Side-chain swaps in a nanobody against a DUF1902 protein

The target was a bacterial DUF1902 domain-containing protein.

Target sequence: MNMELLIWHDGSNWVVKNERLTLSAPTLEELDVEVERFLRGSGMLREGETAEVFMTFDNSTIPQWIRQYAQHYFNRVLEVRG

Starting nanobody (VHH), numbered sequentially rather than by an antibody scheme: EVQLVESGGGVVQPGGSLRLSCAASGFTISRYFLYWYRQAAGIERELIASISILGRTTYVDSVKGRFTISRDNSENTMYLQMNSLRAEDTGLYYCAANVYRIYSSGETTYNAYWGQGTLVTVSS

Predicted structure:
């Protein structure tokens, strides 16, 4: 299955959203764990099935103190296995 | 040979329109995020529009409502429709394609390609 999310930063957390979910976490790694947990627990992803989660960053929201580590975050595809 | 080739640039009066094309060869665009960048003289290259693998578009504020990015996977080509052009839009326009993948194994891959640019000049 395929899912598309917008990622932005709210000043404290990374946030992902679409019409079905909103999740947040302090780091991208923790955010990915939350997305995986949601998909596995929601019934949208069957055991053994693979999901591709397409993530588009809103780089205009990223605060300057984060930009000292990365000037630009790349749009990405996260693979999640059920 | 992997290439992205921009075309459609030229000289146009303020308020005019241009349509840029970005043709890919050596790979298929269907699995890639696609982008238009522009670079004015003396300024760093600026991302102005993007289109996701699934067709979601984003724009910077300065071009919203005037520019439209689109993709045609069957023609292996991306477009930028530019309307209501202003002098500030003058610059070299580049297309780009990339994909960053995070596999369930934890392995990551990154592929990226750039075009050479097409010049847009908006002057009276």
């Amino acid at each position: 299955m395929n899912m598309e999310l917008l990622i932005w930063h709210d000043g404290s957390n990374w946030v992902v959203k679409n019409e079905r979910l909103t999740l947040s976490a302090p780091t991208l790694e923790e955010l990915d764990v939350e997305v995986e947990r949601f998909l596995r627990g929601s019934g949208m992803l069957r055991e053994g099935e693979t999901a591709e989660v397409f993530m588009t960053f809103d780089n205009s929201t990223i605060p300057q103190w984060i930009r000292q580590y990365a000037q630009h975050y790349f749009n990405r595809v996260l693979e999640v296995r059920g | 040979e992997v290439q992205l080739v921009e075309s459609g640039g030229g000289v146009v009066q303020p308020g005019g329109s241009l349509r840029l094309s970005c043709a890919a060869s050596g790979f298929t665009i269907s699995r890639y995020f696609l982008y238009w960048y522009r670079q004015a003289a003396g300024i760093e290259r600026e991302l102005i529009a993007s289109i996701s693998i699934l067709g979601r578009t984003t724009y910077v504020d300065s071009v919203k409502g005037r520019f439209t990015i689109s993709r045609d996977n069957s023609e292996n080509t991306m477009y930028l429709q530019m309307n209501s052009l202003r002098a500030e839009d003058t610059g070299l326009y580049y297309c780009a394609a990339n994909v960053y993948r995070i596999y369930s194994s934890g392995e990551t891959t990154y592929n990226a390609y750039w075009g050479q640019g097409t010049l847009v000049t908006v002057s009276s």

All structures and binding outcomes here are computer predictions, not measurements.

Step 1. The Y110M variant showed essentially unchanged predicted binding. In CDR3, Tyr110 had rested against Phe74 in a target loop, and methionine did the same. Binder Tyr35 moved its hydrogen bond to the backbone of target Asn75 and met Phe74, while binder Tyr37 gained a hydrogen bond to target His72. The starting design remained the parent, the best design so far.

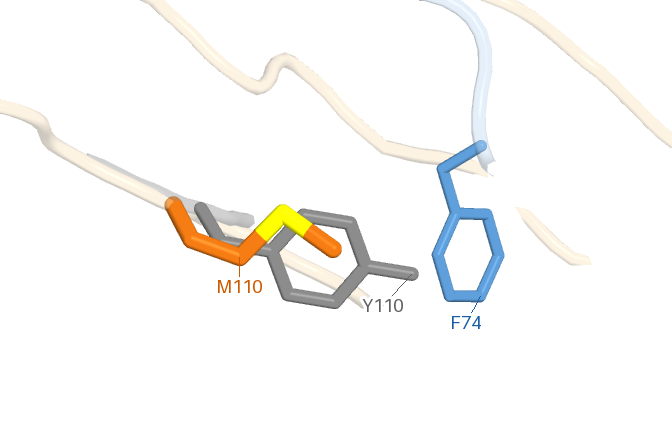
Y110M beside target Phe74, with the old side chain gray, the new one orange and the target blue. Dashes in these pictures mark polar contacts in a single prediction; the text counts only contacts that most of the models share.

Step 2. The model estimated that I53S, in CDR2, did not appreciably change binding. The small, polar serine lay against target strand residue Phe54 as isoleucine had, suggesting that this contact did not need a large hydrophobic group. The parent stayed.

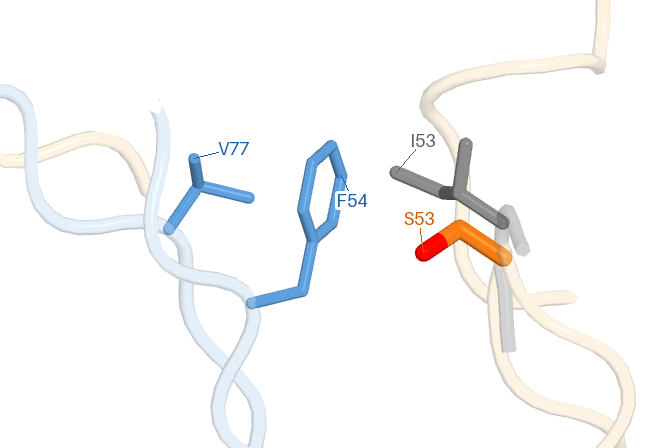
I53S with target Phe54 and Val77.

Step 3. I read R101Y, in CDR3, as a predicted gain for binding. Arginine had formed a salt bridge with target Glu52 and touched Val77. Tyrosine hydrogen-bonded to target Glu52 and Glu79 and packed against both, as well as Val77. A flat ring with a polar tip apparently suited this strand surface better than a flexible positive charge. R101Y was carried forward.

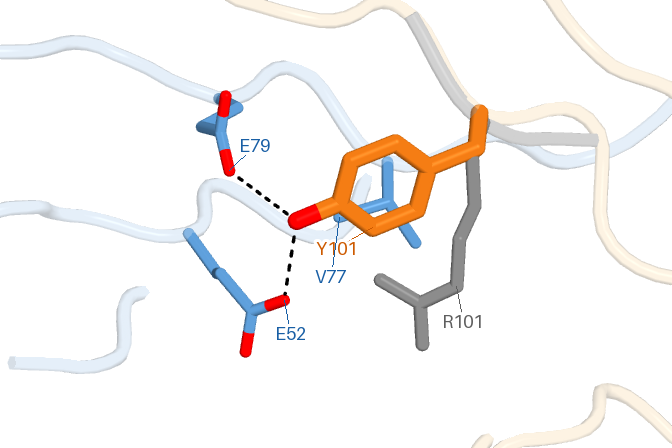
R101Y with target Glu52, Val77 and Glu79.

Step 4. The I102E variant showed sharply reduced predicted binding. In CDR3, Ile102 had packed against target Arg76 and Leu78 while its backbone paired with those of Val77 and Glu79. Glutamate kept the pairing and the Leu78 contact and even formed a salt bridge with Arg76, but it sat close to Asp32 on a target helix. Charge repulsion and the loss of hydrophobic surface probably outweighed the new bridge. The swap was dropped.

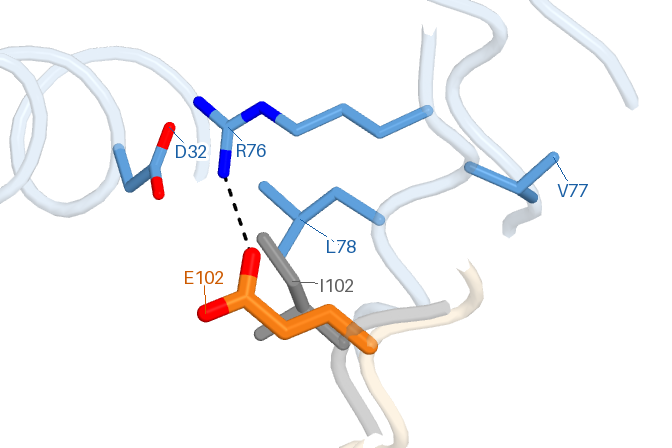
I102E with target Asp32, Arg76, Val77 and Leu78.

Step 5. By the model's estimate, I53V left binding about where it was. Valine, one carbon smaller than isoleucine, preserved the contact with target Phe54, in keeping with the tolerance for serine. The parent kept Ile53.

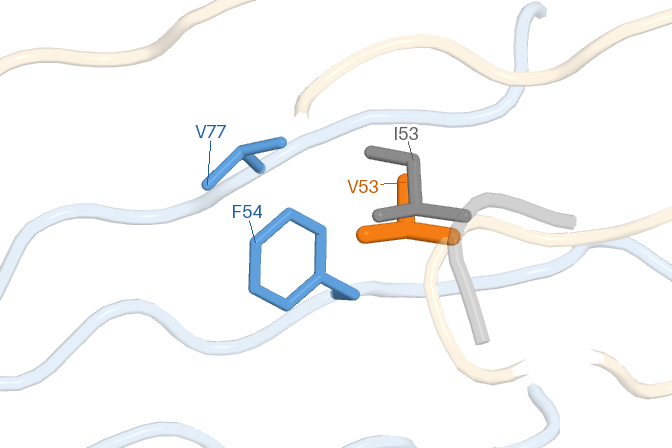
I53V with target Phe54 and Val77.

Step 6. As I saw it, S52R in CDR2 was a loss for predicted binding. Serine had hydrogen-bonded to target strand residue Glu4. Arginine formed no salt bridge with that acid and settled against target Thr56 instead, and binder Tyr35 lost its bond to target Asn75. The short hydroxyl side chain seemed better placed for Glu4, and it was retained.

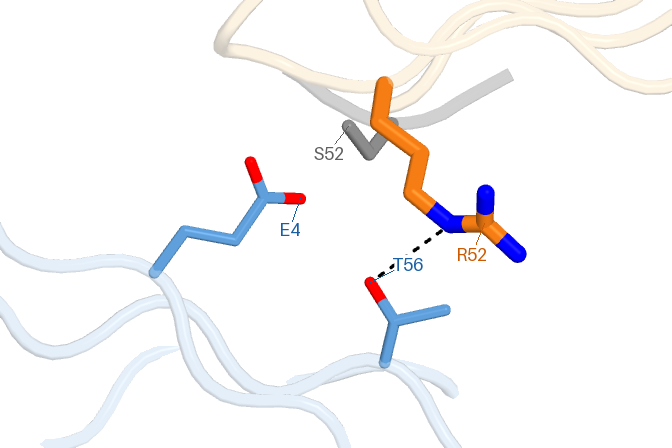
S52R with target Glu4 and Thr56.

Step 7. The I53K variant showed reduced binding in the model. Lysine still lay against target Phe54, and binder Arg56 gained contact with target Thr56, so the contacts did not explain the decline. One possibility was the cost of partly burying a charge beside the aromatic ring. The parent was unchanged.

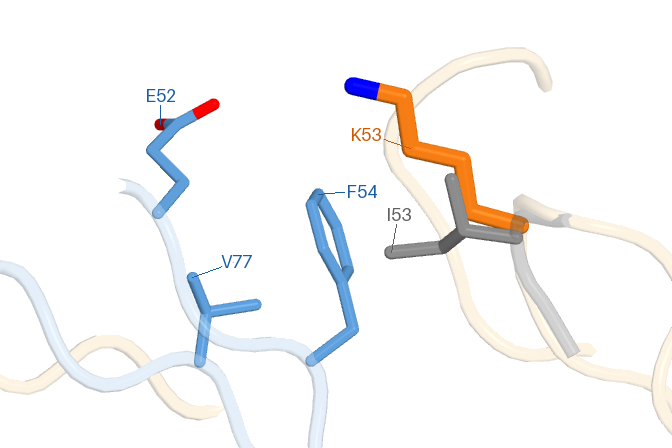
I53K with target Glu52, Phe54 and Val77.

Step 8. The model estimated that A112G, in CDR3, boosted binding. Neither alanine nor glycine made lasting contact with the target, though binder Ser104 now packed against target Arg81. Glycine allows more backbone conformations and may have let the loop settle more favorably. A112G joined R101Y in the parent.

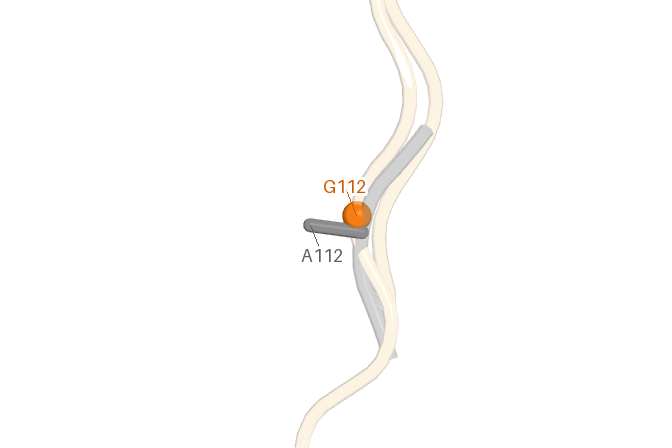
A112G, with no target residue near enough to be drawn.

Step 9. I took the reversion Y101R as a predicted loss for binding. Arginine recovered its salt bridge with target Glu52 and still touched Val77, but gave up tyrosine's hold on Glu79. Binder Ser104 also stopped packing against target Glu79 and Arg81. The preference for tyrosine thus held with Gly112 present, and Tyr101 stayed.

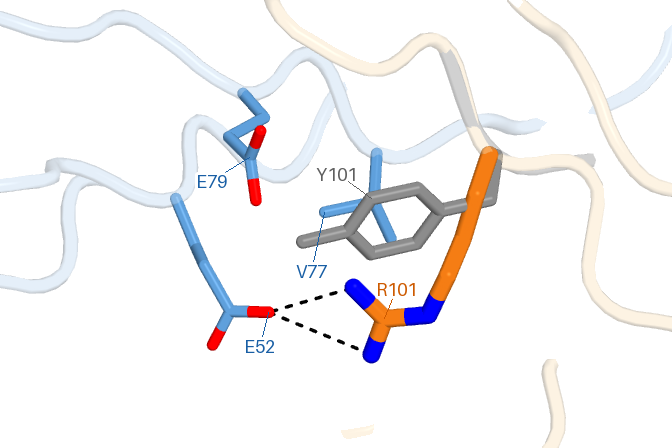
Y101R with target Glu52, Val77 and Glu79.

Step 10. The Y101L variant showed greatly reduced predicted binding. Tyrosine had spanned target Glu52, Val77 and Glu79, whereas leucine could not be placed reliably, leaving its contacts unknown. Unlike tyrosine or arginine, leucine has no side-chain hydrogen-bond donor for the glutamates, which may explain the size of the drop. It was discarded.

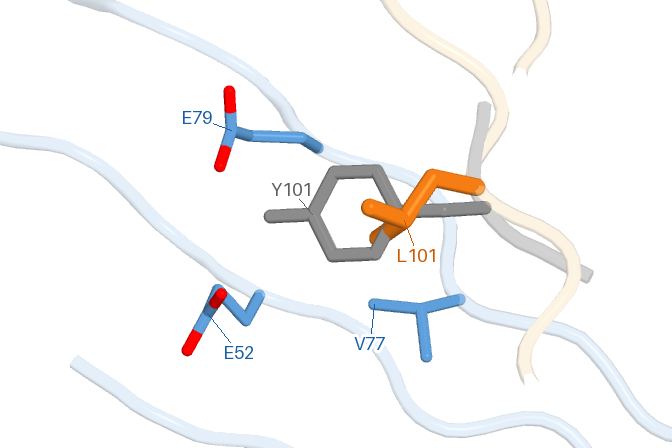
Y101L with target Glu52, Val77 and Glu79.

Step 11. The model estimated that V99A, in CDR3, diminished binding. Valine had only grazed target Val77, and alanine made no consistent contact. Binder Tyr35 and Asn98 gained hydrogen bonds to the backbone of target Asn75, and binder Tyr103 packed against target Glu79. However, binder Tyr101 lost its hydrogen bonds to both target glutamates and its packing against Glu52. Val99 may have helped position that tyrosine, and it was kept.

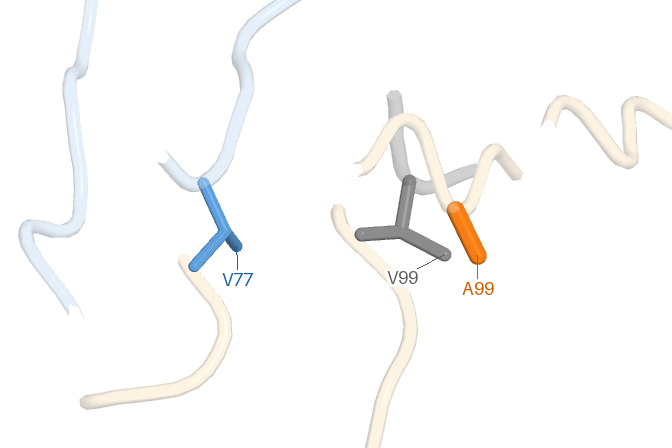
V99A with target Val77.

Step 12. To my eye, Y103N in CDR3 was a large loss for predicted binding. Both residues merely brushed target Glu79. Elsewhere, binder Tyr35 lost its bond to target Asn75, and binder Ser104 its packing against target Arg81. The direct contact hardly explained so large an effect, so perhaps the ring supported the loop's shape. The parent stood.

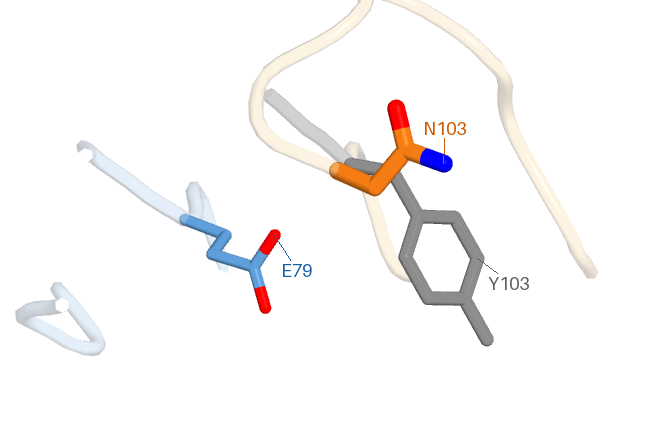
Y103N with target Glu79.

Step 13. The Y110K variant showed much weaker predicted binding. Lysine did not maintain tyrosine's contact with target Phe74. The bond from binder Tyr35 to target Asn75 also went, although binder Arg56 reached target Thr56. Since methionine had been tolerated, this position probably needed an uncharged, hydrophobic surface more than a ring as such. Tyr110 stayed.

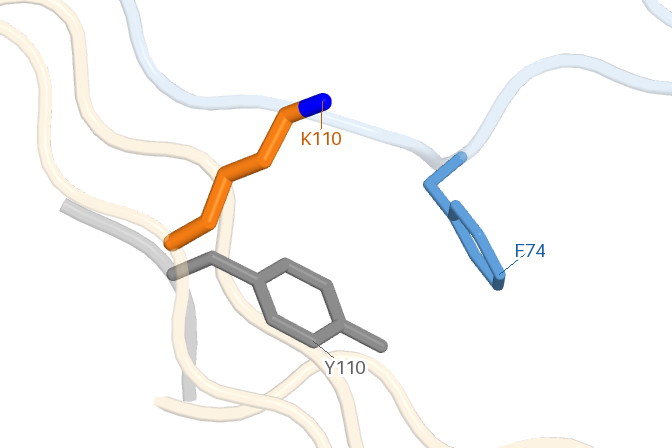
Y110K with target Phe74.

Step 14. In the model's estimate, R31Y in CDR1 weakened binding. Arginine's salt bridge with target Glu52 disappeared, and tyrosine found no stable partner. Binder Tyr35 shifted its bond to the backbone of target Asn75, binder Tyr37 bonded to target His72, and binder Ser104 lost its packing against target Arg81. The missing charge pair was the simplest explanation, and the swap was not kept.

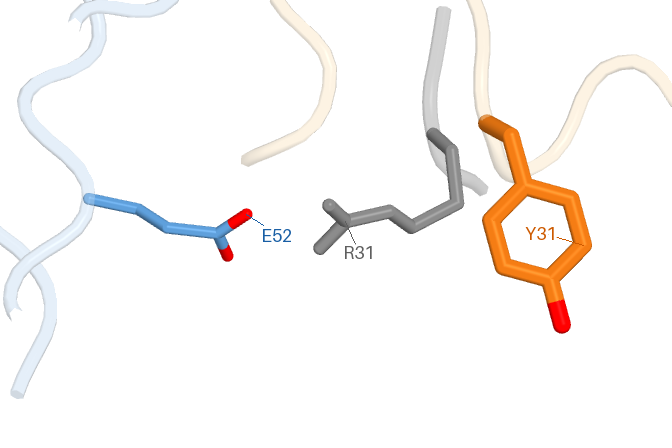
R31Y with target Glu52.

Step 15. I counted S104Q, in CDR3, as a predicted loss for binding. Serine had hydrogen-bonded to and packed against target Glu79 and Arg81. Glutamine kept the backbone bond to Glu79 and the packing against Arg81, and bonded to target Arg40 and the Arg81 backbone. But its side chain did not engage Glu79, and binder Tyr101 lost its bond to that residue too. The longer reach apparently did not repay the looser hold on Glu79, and Ser104 remained.

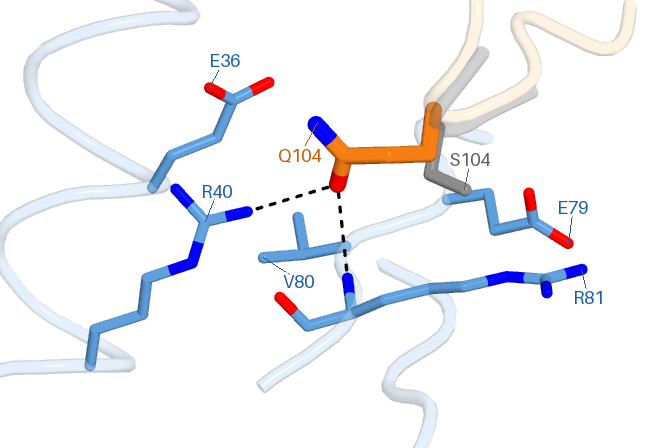
S104Q with target Glu36, Arg40, Glu79, Val80 and Arg81.

Step 16. The I53P variant showed improved predicted binding. Proline sat against target Phe54, like every residue tried at this position. The new contacts lay elsewhere: binder Phe33 met target Phe54 and Met55, and binder Tyr100 met target Phe74. Serine and valine had been neutral, so proline's backbone constraint seemed a likelier cause than its small size. I53P was carried forward.

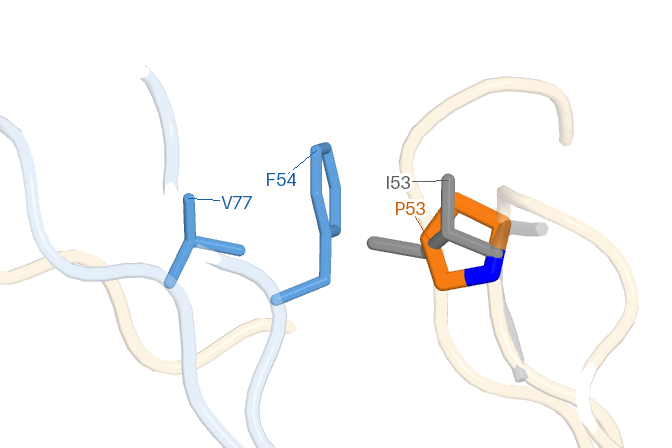
I53P with target Phe54 and Val77.

The best design overall was I53P/R101Y/A112G. It was predicted to bind far better than the start, and its interface was modelled with confidence.

Final sequence: EVQLVESGGGVVQPGGSLRLSCAASGFTISRYFLYWYRQAAGIERELIASISPLGRTTYVDSVKGRFTISRDNSENTMYLQMNSLRAEDTGLYYCAANVYYIYSSGETTYNGYWGQGTLVTVSS

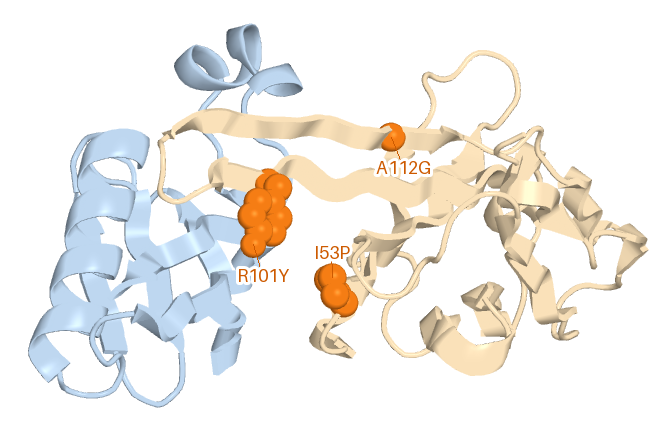
The final complex, with the target pale blue, the binder pale orange and I53P/R101Y/A112G as orange spheres.

The predictions favored a binder whose CDR3 ran along a target strand, with the backbones of Tyr100 and Ile102 paired to target Val77 and Glu79, and their side chains covering Phe74, Arg76 and Leu78. The target's acidic residues were best met by well-placed hydrogen-bond donors on the binder: Tyr101 between Glu52 and Glu79, a short serine at 104 for Glu79, and another at 52 for Glu4. Arginine was preferred at binder position 31, where it paired with target Glu52.

Against the target's aromatic residues, the model favored proline at binder position 53 for Phe54, and tyrosine or methionine at 110 for Phe74. It also favored binder Val99, Tyr103 and Gly112 despite little or no direct contact, possibly because they shaped CDR3. The swaps it disfavored most were an acid at 102, leucine at 101, asparagine at 103 and lysine at 110. Tyrosine at 31, alanine at 99, arginine at 52 or 101, lysine at 53 and glutamine at 104 carried smaller predicted costs.